# Side-chain swaps in a minibinder against a Paenibacillus RNA polymerase sigma subunit

Target, RNA polymerase subunit sigma from Paenibacillus (possibly a single domain): MTEQELAAAACAGDEEAFFSFLSIHKRKLYGIAYSYMHNESDALDMLQEGAYKGWLKCHTLKDPAAMLPWLIRILIRCCIEEIRRRKRRPPIVMEQAYRNSPEMVSVAKLDMENALNRLKPKYRHVIILRYYNDMTIPEIAKALGKAEGTVKTWLHQGLKQLRGKINYGGELRYDQQS

Starting minibinder: GEISREEFEEIIEETYEVVTKTNDEEEIEAAIKSLEKAAKRSTGGLSDKSMRLFIRLFFRFPDQTEVVIKILRSVQ

All structures and outcomes here are computed predictions, and no binding has been measured.

## Helix 3 and the loop before it

The mutant bearing R52Q, F54Y and R56Y is predicted to engage the target far less tightly than the starting design. In that design, binder helix 3 rests Arg52 on target Tyr52, Phe54 on target Phe19 and Arg56 on target Gln48. The mutant has no reliable placement, so the loss cannot be traced to one swap.

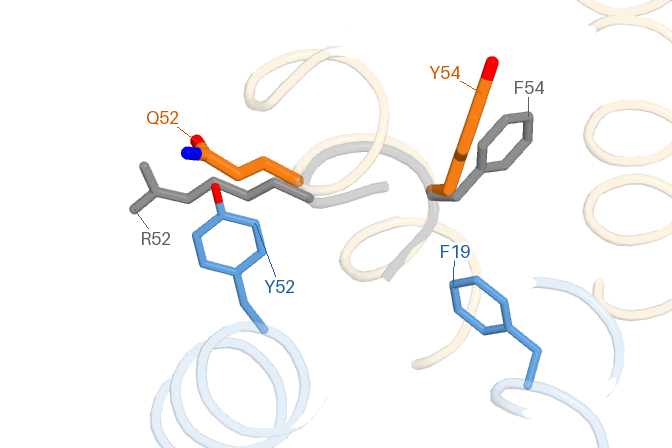
R52Q and F54Y near target Phe19 and Tyr52, with old side chains gray, new ones orange and target residues blue. Throughout, dashed lines are the polar contacts of just the one model drawn; the text follows the consensus of the predictions, so the two can differ.

With L46V and I69M, predicted affinity rises sharply, and this mutant becomes the current lead. The shorter Val46, in a binder loop, only grazes target Glu15, while Met69 in helix 4 covers target Glu16 and Phe19 as isoleucine did. Binder Asp48 moves from target Leu56 to a hydrogen bond with Trp55, and the backbone of binder Lys49 bonds to target Tyr52. The binder may be seating better, though neither swap can take sole credit.

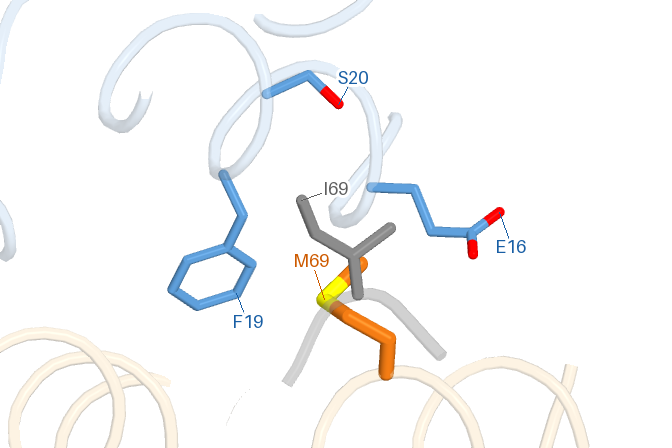
I69M beside target Glu16, Phe19 and Ser20.

## The aromatic core and its rim

F58Y with R73M seems, in the model, to diminish affinity severely, leaving no dependable pose. In the current lead, binder Phe58 lies against target Phe19, Leu22, Ser23 and Lys26, and binder Arg73 forms a salt bridge with target Glu16. Tyrosine may push a hydroxyl into a snug site, and methionine cannot supply the charge.

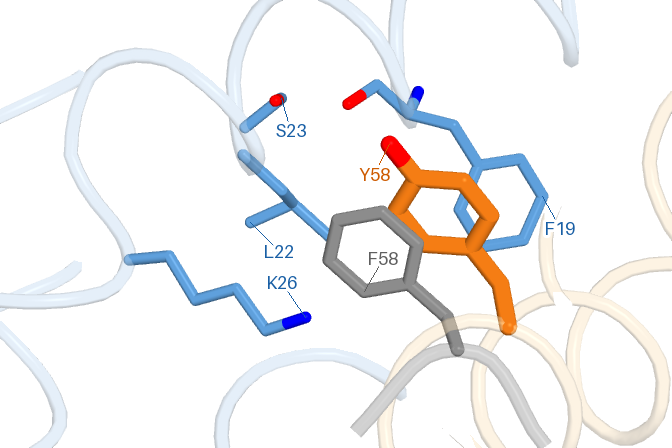
F58Y, overlaid on the earlier pose, with target Phe19, Leu22, Ser23 and Lys26.

Computationally, the mutant carrying F59Q and Q76I binds very unfavorably compared with the current lead. Binder Phe59 had nestled among target Leu22, Lys26, Leu47, Gln48 and Ala51, while the terminal Gln76 hydrogen-bonded to target Glu15. No convincing complex forms, plausibly because a polar amide replaces a ring in greasy surroundings while isoleucine forfeits a hydrogen bond.

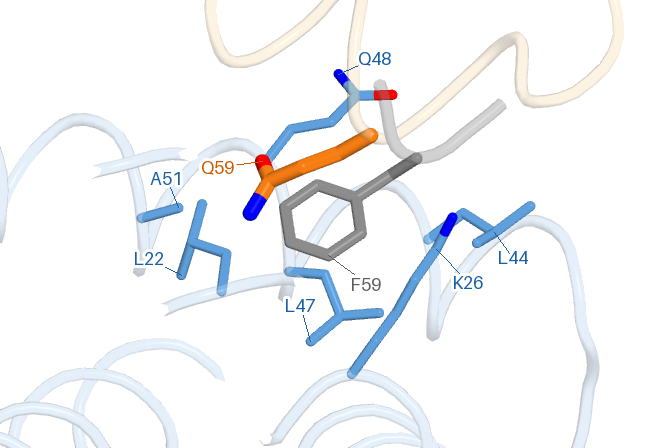
F59Q, overlaid on the earlier pose, near target Leu22, Leu47, Gln48 and Ala51.

The mutant bearing I55V, F58I and F59V is expected to hold the target much more loosely than the current lead. Binder Ile55 normally sits among target Phe18, Phe19, Gln48, Ala51 and Tyr52, next to the two rings. All three replacements are hydrophobic but smaller, and the pose becomes uncertain, suggesting that this surface needs bulk as well as greasiness.

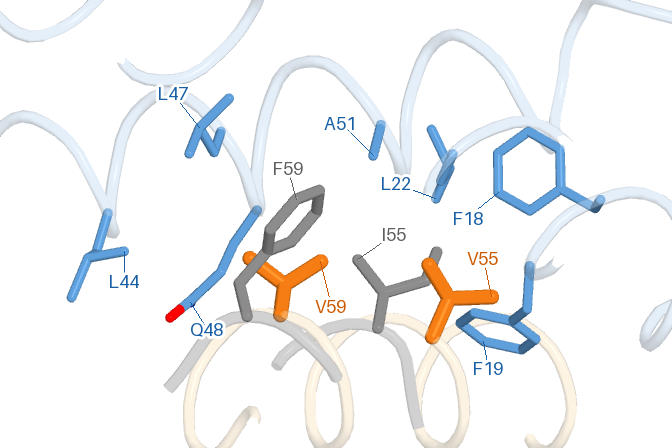
I55V and F59V, overlaid on the earlier pose, near target Phe18, Phe19, Leu22 and Leu47.

## The polar edges

Given K21S, D48P and R60H, affinity is predicted to decrease. Binder position 21 has no lasting target contact either way. Pro48 gives up the hydrogen bond to target Trp55 and just brushes Tyr52. Binder Arg60 had hydrogen-bonded to target Ser41 and Gln48, leaned on Leu44 and paired with Asp45, and His60 keeps none of this. Loosening both ends of helix 3 together may explain the drop.

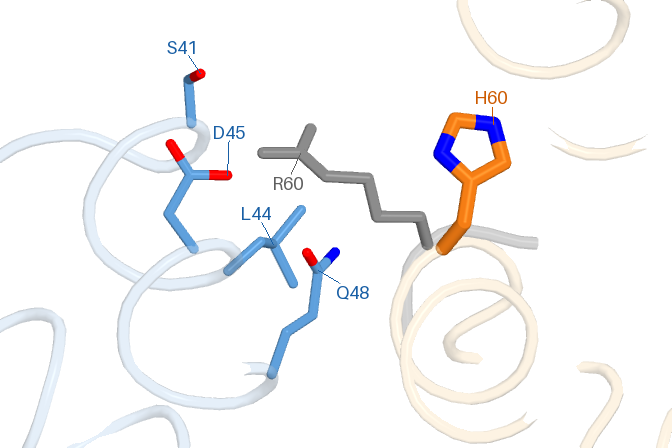
R60H with target Ser41, Leu44, Asp45 and Gln48.

T65E, E66P and S74A together seem to enhance predicted affinity, and this mutant takes over as the current lead. None of these helix 4 positions held a steady contact in the previous lead, but Glu65 now forms a salt bridge with target Lys26. That charge pairing is the likeliest contributor, although Pro66 and Ala74 could help by favoring the helix. Binder Tyr16 also gains a hydrogen bond to target Gln48, while binder Asp48 returns to target Leu56 and the backbone bonds from binder Lys49 and Phe58 disappear.

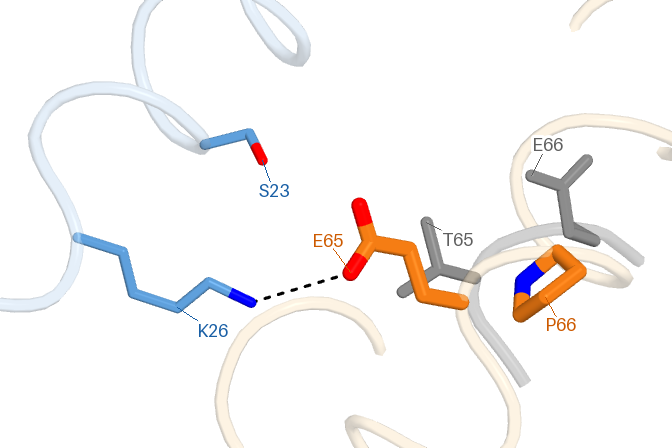
T65E and E66P near target Ser23 and Lys26.

In the calculations, the mutant carrying I55V, R60D and R73E binds far less favorably than the current lead. Both binder arginines had paired with target acids, Arg60 with Asp45 and Arg73 with Glu16. Reversing their charges probably turns attraction into repulsion, while valine thins the core. No trustworthy pose remains.

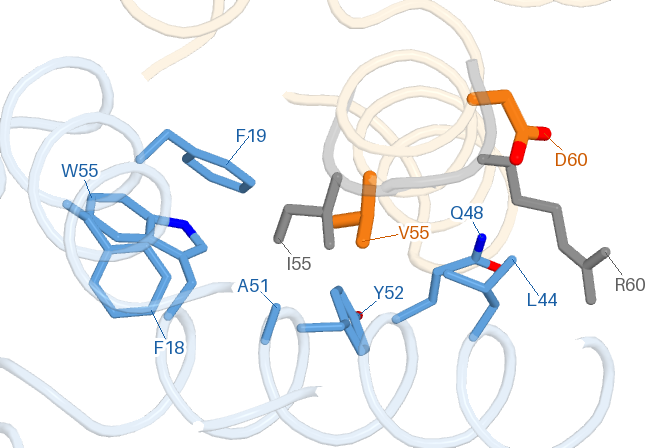
I55V and R60D with target Phe18, Phe19, Leu44, Gln48 and Tyr52.

## Around target Phe19 and Tyr52

The mutant bearing R52Q and I55L is predicted to engage the target about as tightly as the current lead, which stays in place. Binder Gln52 still lies on target Tyr52, so that contact apparently needs no charge. Leu55 retains target Phe19, Ala51 and Tyr52 but releases Phe18 and Gln48. Binder Met51 picks up target Tyr52 and binder Phe59 picks up Gln48, perhaps compensating.

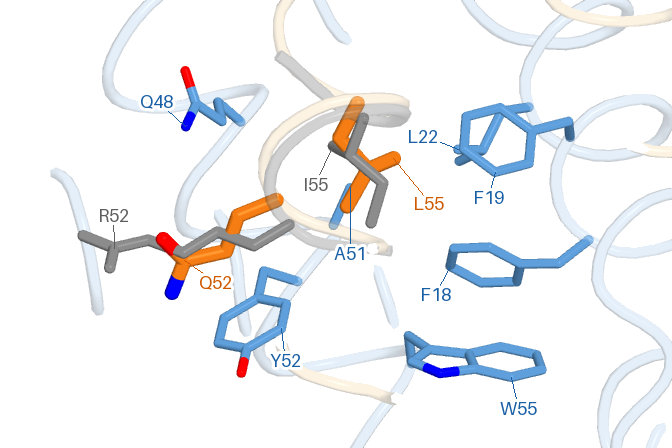
I55L and R52Q with target Phe18, Phe19, Gln48, Ala51 and Tyr52.

With F54H, F58R and M69A, expected affinity falls steeply. Binder Phe54, Phe58 and Met69 all pack against target Phe19 in the current lead. Making them polar, charged and small, respectively, probably strips that ring of its hydrophobic cover, and the mutant cannot be placed with confidence.

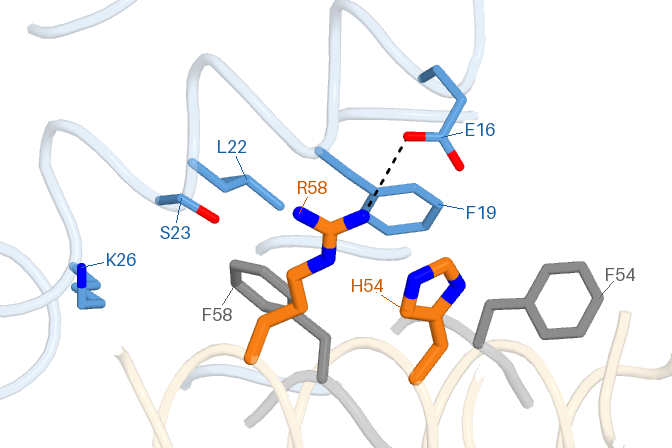
F58R and F54H near target Glu16, Phe19, Leu22, Ser23 and Lys26.

## The target's acidic patches

I55L with R60H seems to leave modelled affinity roughly intact, and the current lead is retained. Binder Leu55 packs as it did in the other leucine mutant. This time His60 reaches the target, touching Leu44 and hydrogen-bonding to Asp45, though the bonds to Ser41 are gone. Binder Arg52 also gains a salt bridge with target Glu49. Histidine can evidently serve at position 60, depending on the surrounding swaps.

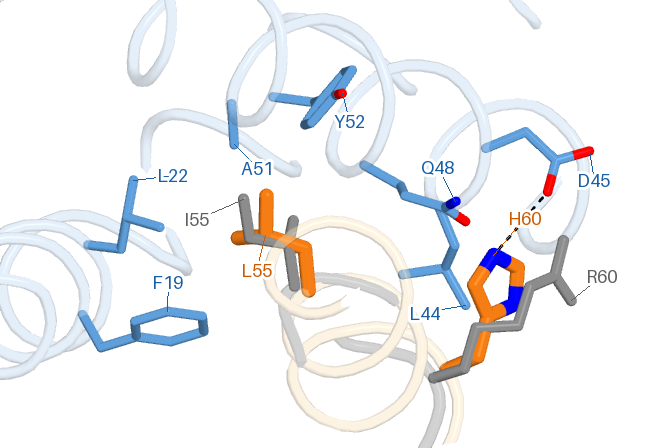
I55L and R60H with target Phe19, Leu44, Asp45, Ala51 and Tyr52.

Computationally, the mutant carrying R60M and R73H fares much worse than the current lead. Binder Met60 only skims target Leu44 and offers nothing polar to Ser41 or Asp45. His73 keeps a hydrogen bond to target Glu16 but no salt bridge. Losing both charge pairs at once is the probable cost.

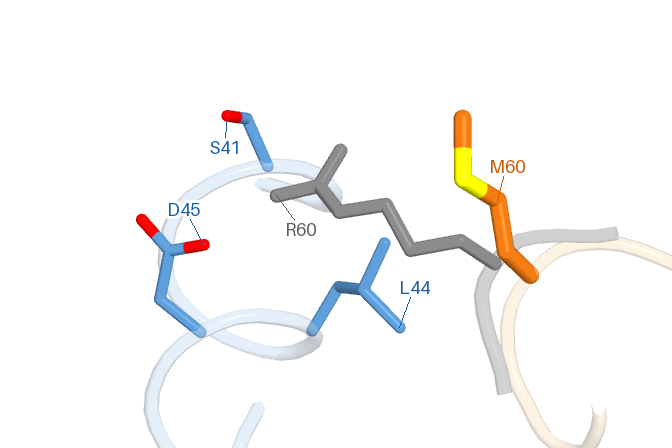
R60M beside target Ser41, Leu44 and Asp45.

## Target Lys26 and the central patch

The mutant bearing F58E and E65K is predicted to engage the target far more weakly than the current lead, with no settled pose. Binder Glu58 would put a carboxylate against target Phe19 and Leu22. Lys65 would face target Lys26 with a like charge where there was a salt bridge. Either could be responsible.

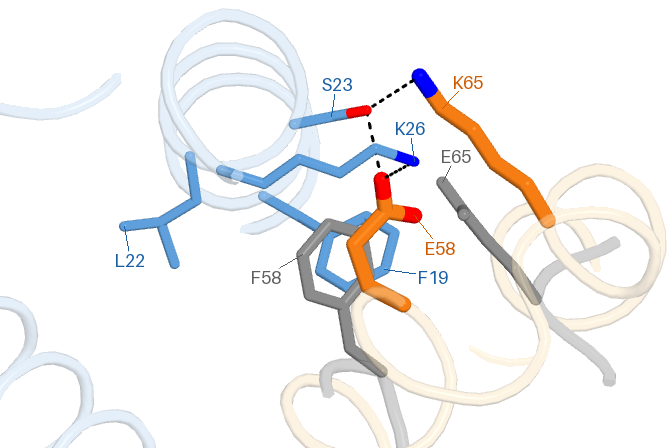
F58E and E65K near target Phe19, Leu22, Ser23 and Lys26.

Given R52W, I55A and E65R, computed affinity drops heavily and the placement is again unreliable. Alanine probably leaves a hollow where binder Ile55 met target Phe18, Phe19 and Ala51. Arg65 may repel target Lys26, and the bulky Trp52 may crowd target Tyr52.

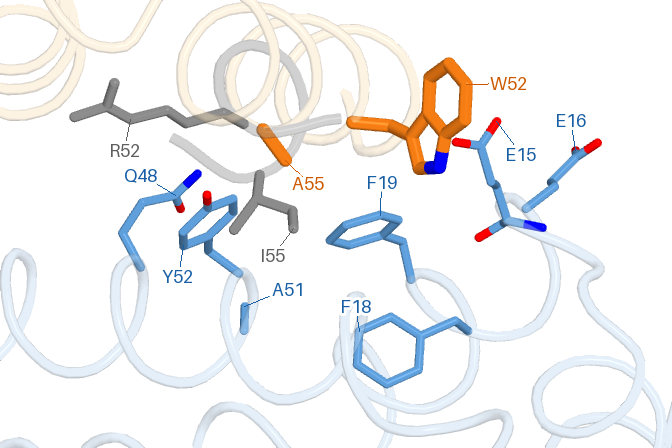
I55A and R52W near target Phe18, Phe19, Gln48, Ala51 and Tyr52.

F54M, F59Y and L72Q together seem to diminish predicted affinity greatly. Binder Met54 still touches target Phe19. Tyr59 keeps target Leu47 but leaves Leu22 and Ala51 for the more polar Lys26 and Gln48. Gln72 abandons target Glu15 and Phe19 and hydrogen-bonds to Ser20, while binder Tyr16 and Arg56 lose their bonds to target Gln48. The new polar contacts apparently do not repay the lost packing.

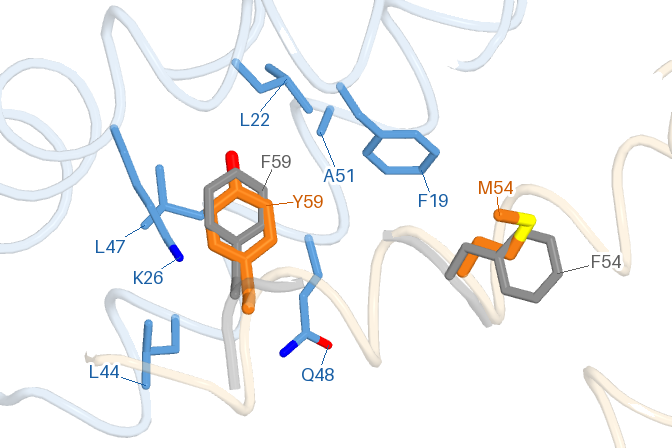
F59Y and F54M with target Phe19, Leu22, Lys26, Leu47, Gln48 and Ala51.

## The whole interface

The best design carries L46V, T65E, E66P, I69M and S74A. It has a confidently modelled interface and is predicted to bind far better than the starting design.

Final sequence: GEISREEFEEIIEETYEVVTKTNDEEEIEAAIKSLEKAAKRSTGGVSDKSMRLFIRLFFRFPDQEPVVMKILRAVQ

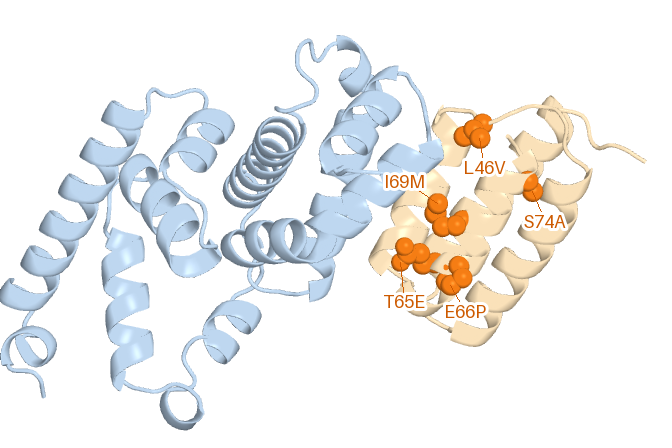
The final complex, with the target pale blue, the binder pale orange and side chains that differ from the start as orange spheres.

The predictions favor a bulky hydrophobic center. Binder Met51, Phe54, Ile55, Phe58, Met69 and Leu72 surround target Phe19, while Phe59 covers target Leu22, Leu47 and Ala51. Isoleucine or leucine suits position 55, and phenylalanine is the safest choice at 58 and 59.

Around that center, they favor complementary charges: binder Glu65 opposite target Lys26, Arg73 opposite Glu16, and Arg60 opposite Asp45, where a hydrogen-bonding histidine can sometimes substitute. Binder Tyr16 and Arg56 add hydrogen bonds to target Gln48, and position 52 accepts arginine or glutamine against target Tyr52.

The changes to avoid, judging from mutants that each combine several swaps, are shrinking the core side chains, adding hydroxyls or other polar groups to the core, and reversing the rim charges or removing both Arg60 and Arg73.